User: A lysine in a loop of the target, a multi-ubiquitin domain-containing protein from Actinomycetota, meets both chains of this antibody Fv.

Target: MTHEDHVKTYRIYVNGVEKDVDHDVLTYGEVVSLFIAQPVEGTIYAVSFEHAKEPKEGELVAGGSVTIKQNTEFDVDDTGRS

Starting design: VH: EVQLVQSGAEVKKPGASVKVSCKASGYTSTTKWIYWVRQAPGQGLEWIGEIFTNNGDPNFNEKFKSRATLTVDTSTSTAYLELSSLRSEDTAVYYCARLWRSSYWGQGTLVTVSS VL: DIQMTQSPSSLSASVGDRVTITCKASQNINKYLAWFQQKPGKAPKGLIRSASTLQSGVPSRFSGSGSGTDFTLTISSLQPEDFATYYCQQFLGEVVTFGQGTKVEIK

What surrounds that lysine?

Reply: Numbering each chain sequentially, it is target K56, contacted by VH Y35, VH E50 and VL CDR-L3. The site also includes the target's neighbouring loop residues and strands bearing R11, Y13, E50 and E73. All structures and outcomes here are computed, not measured. Each variant is compared with the reference, the best design so far.

User: Is predicted binding preserved, improved or reduced following VL Y32R?

Reply: Greatly reduced. VL Y32, in CDR-L1, rests against target P55, and with arginine no reliable pose emerges. Aromatic rings pair well with proline, and a flexible, charged side chain is probably a poor substitute.

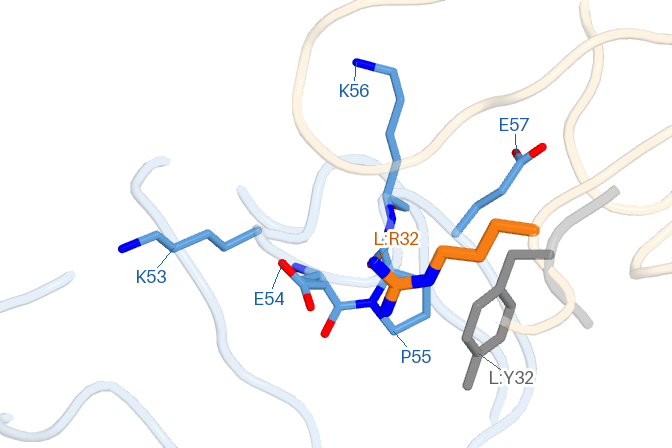
VL Y32R laid onto the earlier pose near target E54, P55 and K56, with the old side chain gray, the new one orange and target residues blue. Only one of the repeated predictions is pictured each time, with dashes for its possible hydrogen bonds; the description keeps to bonds found in a majority of the models.

User: Is VH F52V a stronger or weaker binder than the reference?

Reply: Much weaker, the prediction says. This CDR-H2 phenylalanine lies against target Y13 and N71. The variant cannot be placed with confidence, perhaps because valine is too short to cover them.

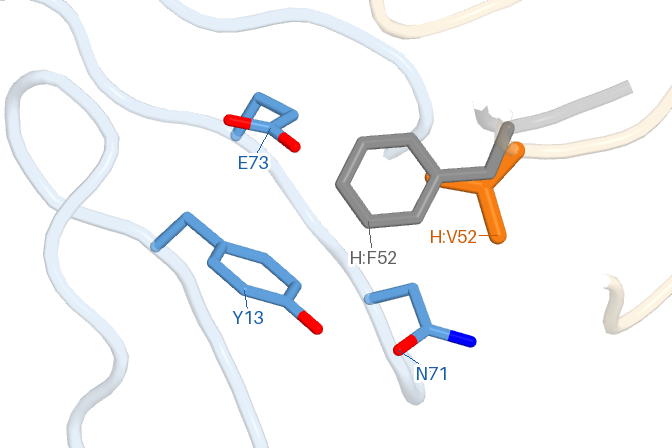
VH F52V with target Y13, N71 and E73.

User: Could you check whether VH W33L gives the target a stronger partner?

Reply: No, a roughly equivalent one in the model. The CDR-H1 tryptophan covers target E50, H51 and N71, while leucine only grazes H51. The pose shifts and VH E50 loses its bonds, but new salt bridges may compensate: VH K32 to target E50, and VH R101 to target E59.

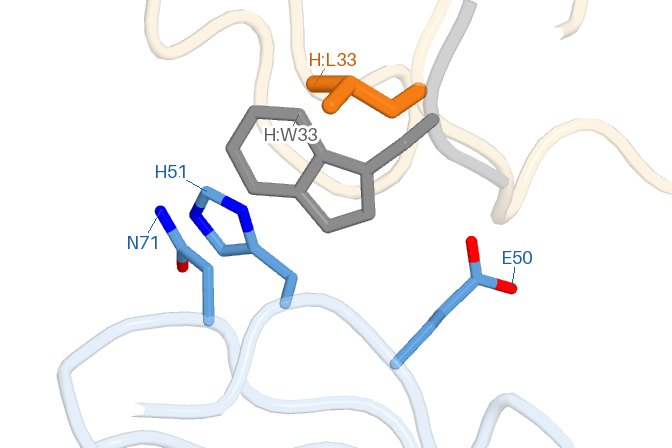
VH W33L with target E50, H51 and N71.

User: Should VL L92N be considered a gain-of-binding variant?

Reply: No, it is predicted to lose binding heavily. The CDR-L3 leucine packs against target E54 and P55, and its backbone hydrogen-bonds to that of target K56. Asparagine leaves the pose uncertain, suggesting that this spot needs more nonpolar surface.

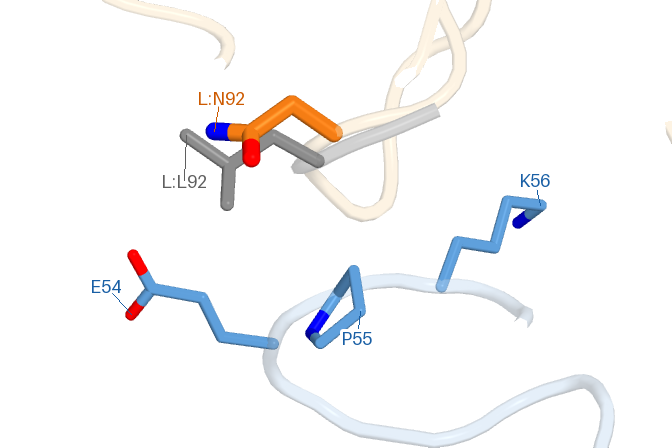
VL L92N with target E54, P55 and K56.

User: Say what VH N54M does to the interaction.

Reply: Nothing notable; the modelled interaction holds. In CDR-H2, asparagine both touches and hydrogen-bonds to target Y13. Methionine keeps only the packing, which seems to suffice. The starting design remains the reference.

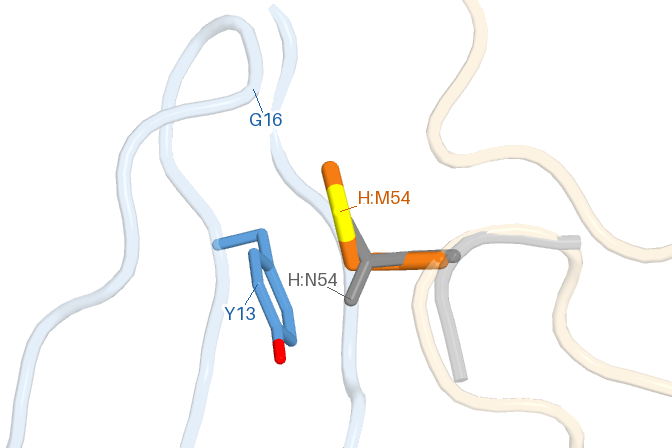
VH N54M with target Y13 and G16.

User: With VH T31Q, is binding tightened or loosened?

Reply: Seemingly neither, as computed. This CDR-H1 threonine only brushes target Y13, G16 and E73, and glutamine brushes just E73, so there is apparently little to lose. Small gains and losses elsewhere leave the outcome level.

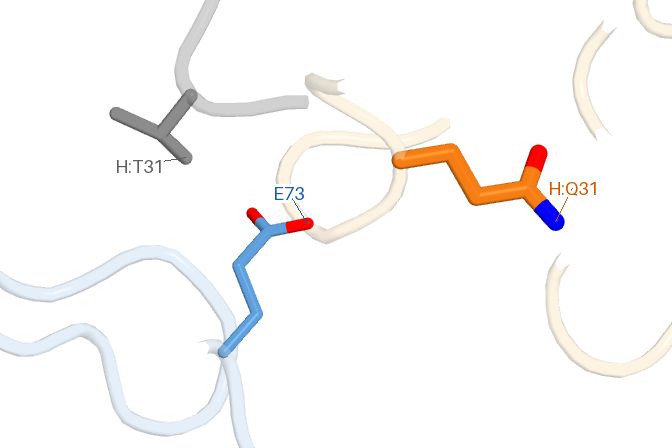
VH T31Q near target E73, with the old binder laid onto the new pose.

User: Following VL F91N, is binding preserved, improved or reduced?

Reply: Reduced, in the prediction. The CDR-L3 phenylalanine lies on target E57 and makes a backbone-to-backbone hydrogen bond with target K56. Asparagine yields no dependable pose. It has the same backbone groups, so the missing ring is the likely cause.

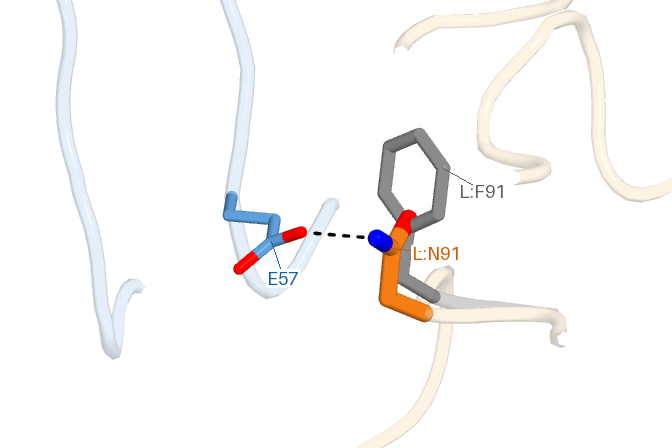
VL F91N with target E57.

User: Is VL L92Y stronger or weaker than the reference?

Reply: It is predicted to be stronger. Tyrosine keeps leucine's packing on target E54 and P55 and the backbone bond to K56, while neighbouring VL F91 gains a backbone bond to target E57. A broad ring against the proline may seat the two loops together better. This variant becomes the reference.

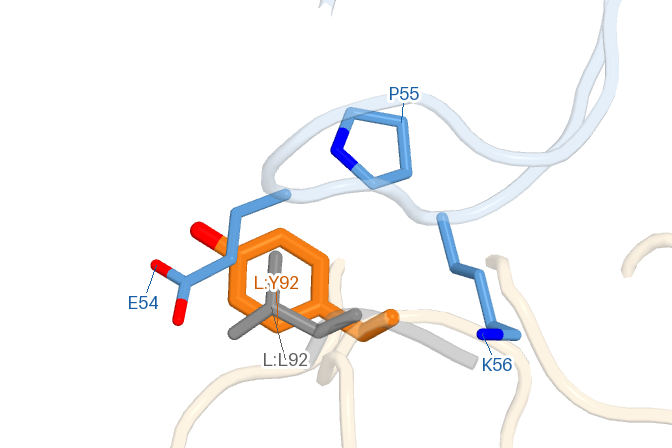
VL L92Y with target E54, P55 and K56.

User: Does VH N55D give the target a stronger partner?

Reply: Yes, a stronger predicted partner. Aspartate has nearly asparagine's shape and keeps this CDR-H2 position's hydrogen bond to target N71, while its charge adds a salt bridge to target R11, plausibly the main gain. VH T31, W33 and Y35 also gain hydrogen bonds, to target E73, E50 and E57 respectively, though VL R49 loses its bridge to target E59. The reference now carries VL L92Y and VH N55D.

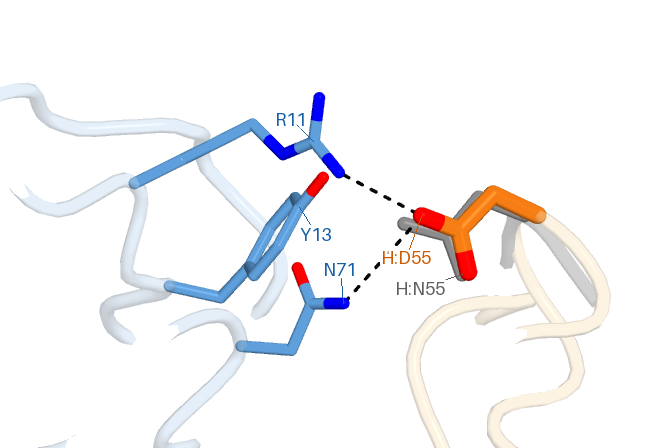
VH N55D with target R11, Y13 and N71.

User: Does VH T31N count as a gain-of-binding variant?

Reply: No, it loses computed binding. In this reference, threonine packs against target Y13 and G16 and hydrogen-bonds to E73, whereas asparagine only skims G16 and E73. The position seems to have more to lose than when glutamine was tolerated.

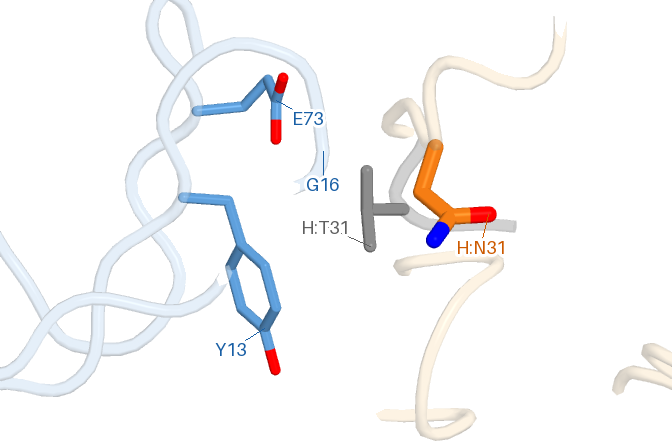
VH T31N with target Y13, G16 and E73.

User: What does VL V96I do to the interaction?

Reply: It loosens the modelled interaction. Both side chains touch target K56 from CDR-L3, but VH Y35 loses its contact with that lysine and gains a hydrogen bond to target E50. The extra carbon may crowd the space around the lysine.

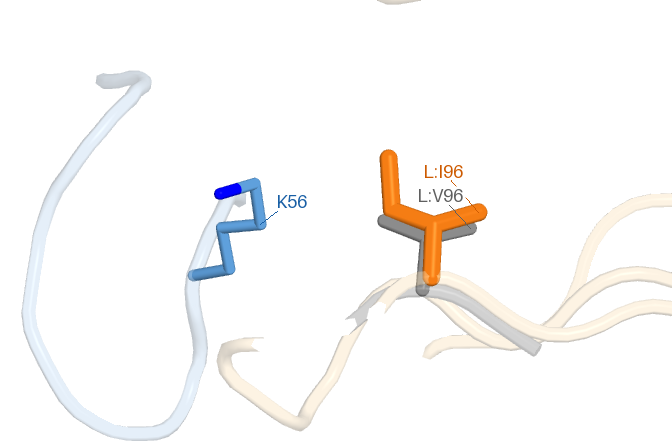
VL V96I with target K56.

User: With VL Y92R, is binding tightened or loosened?

Reply: Sharply loosened, by the look of the prediction. Tyrosine lies over target E54 and P55, and arginine gives no trustworthy pose despite that nearby glutamate. Together with the asparagine result, this suggests that hydrophobic packing matters more here than polar pairing.

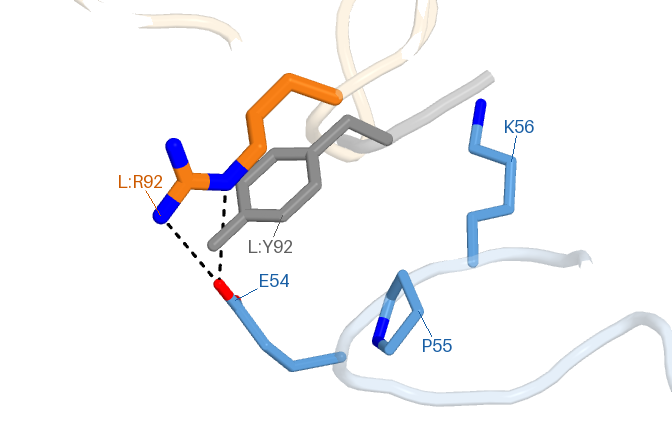
VL Y92R with target E54, P55 and K56.

User: Is binding preserved, improved or reduced after VH E50H?

Reply: Predicted binding is greatly reduced. This CDR-H2 glutamate forms a salt bridge with target K56 and a hydrogen bond with H51, while histidine makes no lasting target contact. VH Y35 also leaves the lysine, and VH W33 loses two hydrogen bonds. The acid appears to organize this patch.

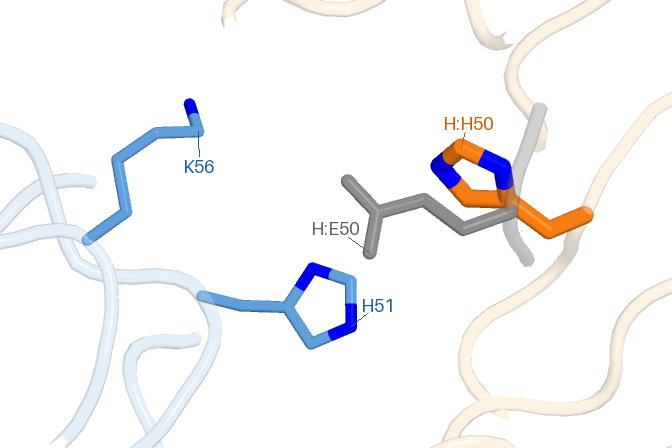
VH E50H with target H51 and K56.

User: Is VH R101L a stronger or weaker binder?

Reply: Weaker, as modelled. In the reference, this CDR-H3 arginine lies against target S48 and forms a salt bridge with D75. Leucine makes only glancing contact with target S48 and E59. VH K32 picks up the bridge to D75, but a nonpolar residue seems ill-suited to this acidic surface.

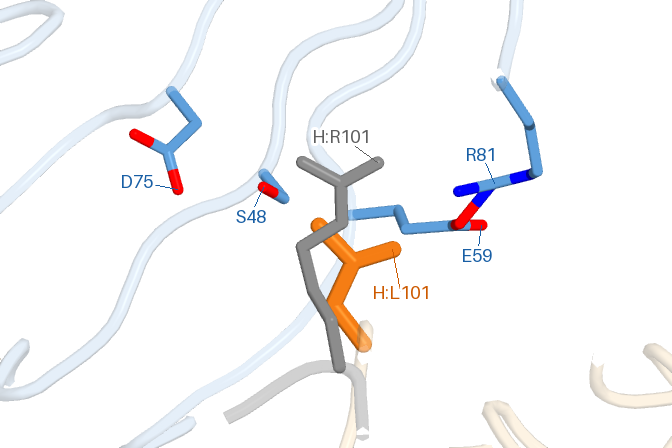
VH R101L with target S48, E59 and D75.

User: Could you check whether VH E50Y makes a stronger partner?

Reply: No, a far weaker one is predicted. Tyrosine rests against target H51 but replaces neither the hydrogen bond to it nor the salt bridge to target K56. VH W33 and Y35 suffer the same losses as with histidine, so a ring apparently cannot stand in for the negative charge.

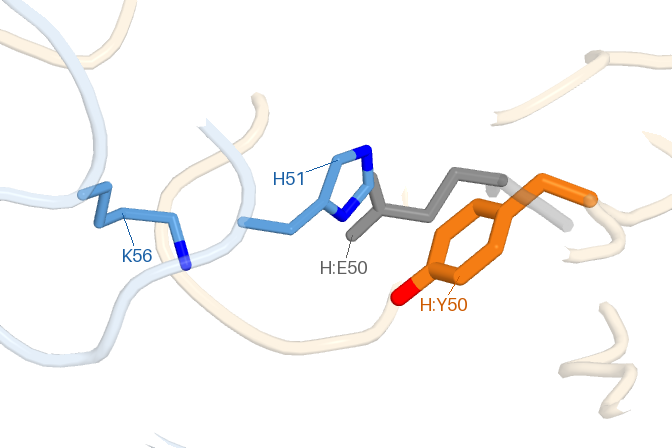
VH E50Y with target H51 and K56.

User: Should VL F91W be considered a gain-of-binding variant?

Reply: No, it shows a large predicted loss. Tryptophan packs against target K56 as well as E57, but of phenylalanine's backbone bonds to both, only the one to K56 survives. VH Y35 also loses its hydrogen bond to target E57. With asparagine weaker too, the space seems to fit a medium-sized ring.

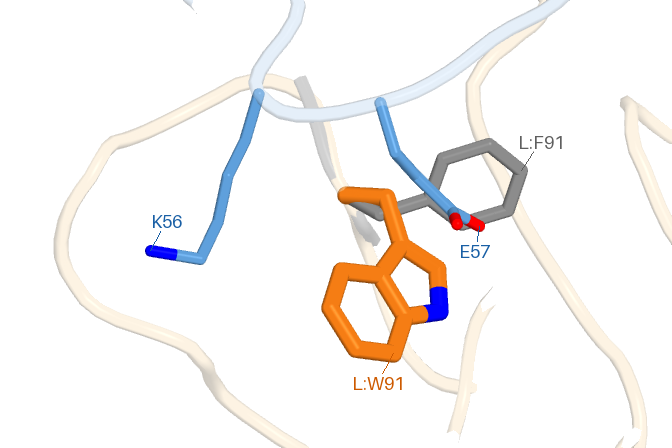
VL F91W with target K56 and E57.

User: Say what VH N59S does to the interaction.

Reply: Very little; the computed interaction holds. In the reference, this CDR-H2 asparagine only skims target H51 and K56, and serine skims H51, so the position looks peripheral. Contacts elsewhere reshuffle, including loss of the bond from VH T31 to target E73. The reference stays as it is.

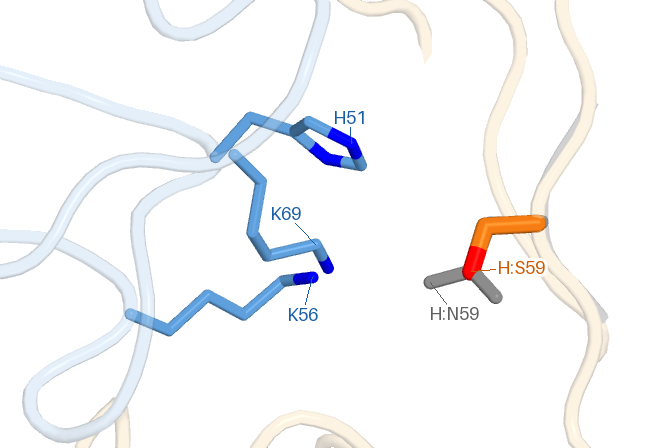
VH N59S with target H51, K56 and K69.

User: With VH T31K, is binding tightened or loosened?

Reply: Greatly loosened, going by the model. Lysine still touches target Y13 but gives up threonine's packing on G16 and hydrogen bond to E73, and forms no salt bridge with that glutamate. Threonine's compact fit may be what counts, though the contacts do not fully explain so large a drop.

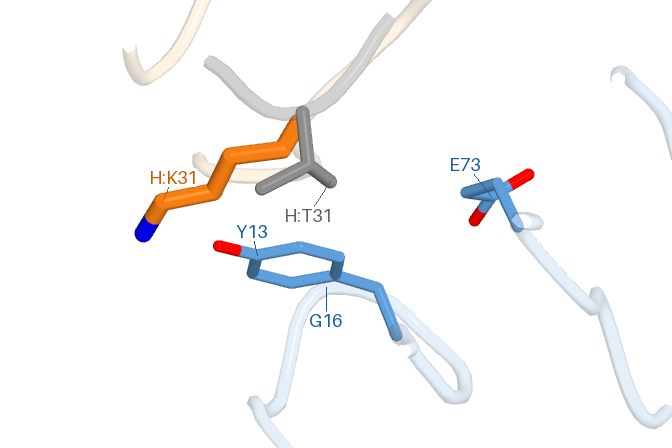
VH T31K with target Y13, G16 and E73.

User: Which design is best overall?

Reply: The one carrying VL L92Y and VH N55D. Its predicted binding is far better than the starting design's, with moderate confidence in the modelled interface.

Final design: VH: EVQLVQSGAEVKKPGASVKVSCKASGYTSTTKWIYWVRQAPGQGLEWIGEIFTNDGDPNFNEKFKSRATLTVDTSTSTAYLELSSLRSEDTAVYYCARLWRSSYWGQGTLVTVSS VL: DIQMTQSPSSLSASVGDRVTITCKASQNINKYLAWFQQKPGKAPKGLIRSASTLQSGVPSRFSGSGSGTDFTLTISSLQPEDFATYYCQQFYGEVVTFGQGTKVEIK

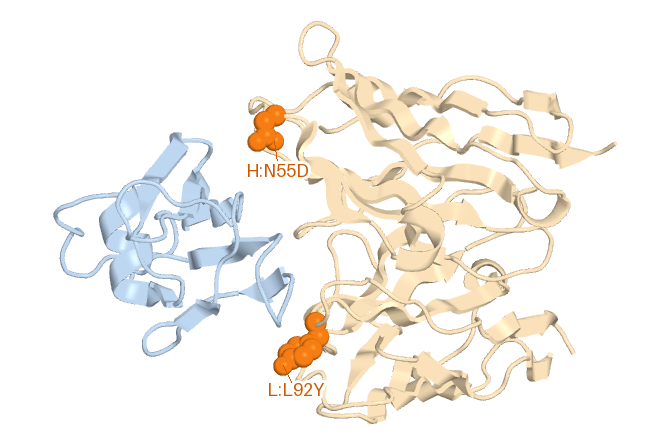
The whole final complex, with the target pale blue, the binder pale orange and the side chains that differ from the start as orange spheres.

User: What does this target want from a binder?

Reply: The predictions favor a close fit around target K56: glutamate at VH 50 for charge pairing, valine at VL 96, and phenylalanine at VL 91 against target E57. Beside that, target P55 favors tyrosines at VL 32 and VL 92, with leucine a weaker option at the latter.

Around target Y13 and N71, they favor phenylalanine at VH 52, a compact threonine at VH 31, and aspartate at VH 55 to reach target R11. Arginine at VH 101 suits target D75. VH W100 packs broadly over the target's strands, but no variant tests it. VH 33, 54 and 59 each tolerate the one change tried, without gain.

The predictions disfavor arginine or asparagine against target P55, extra bulk at VL 91 or VL 96, small replacements for the phenylalanines, lysine at VH 31, and removing the charge at VH 50 or VH 101.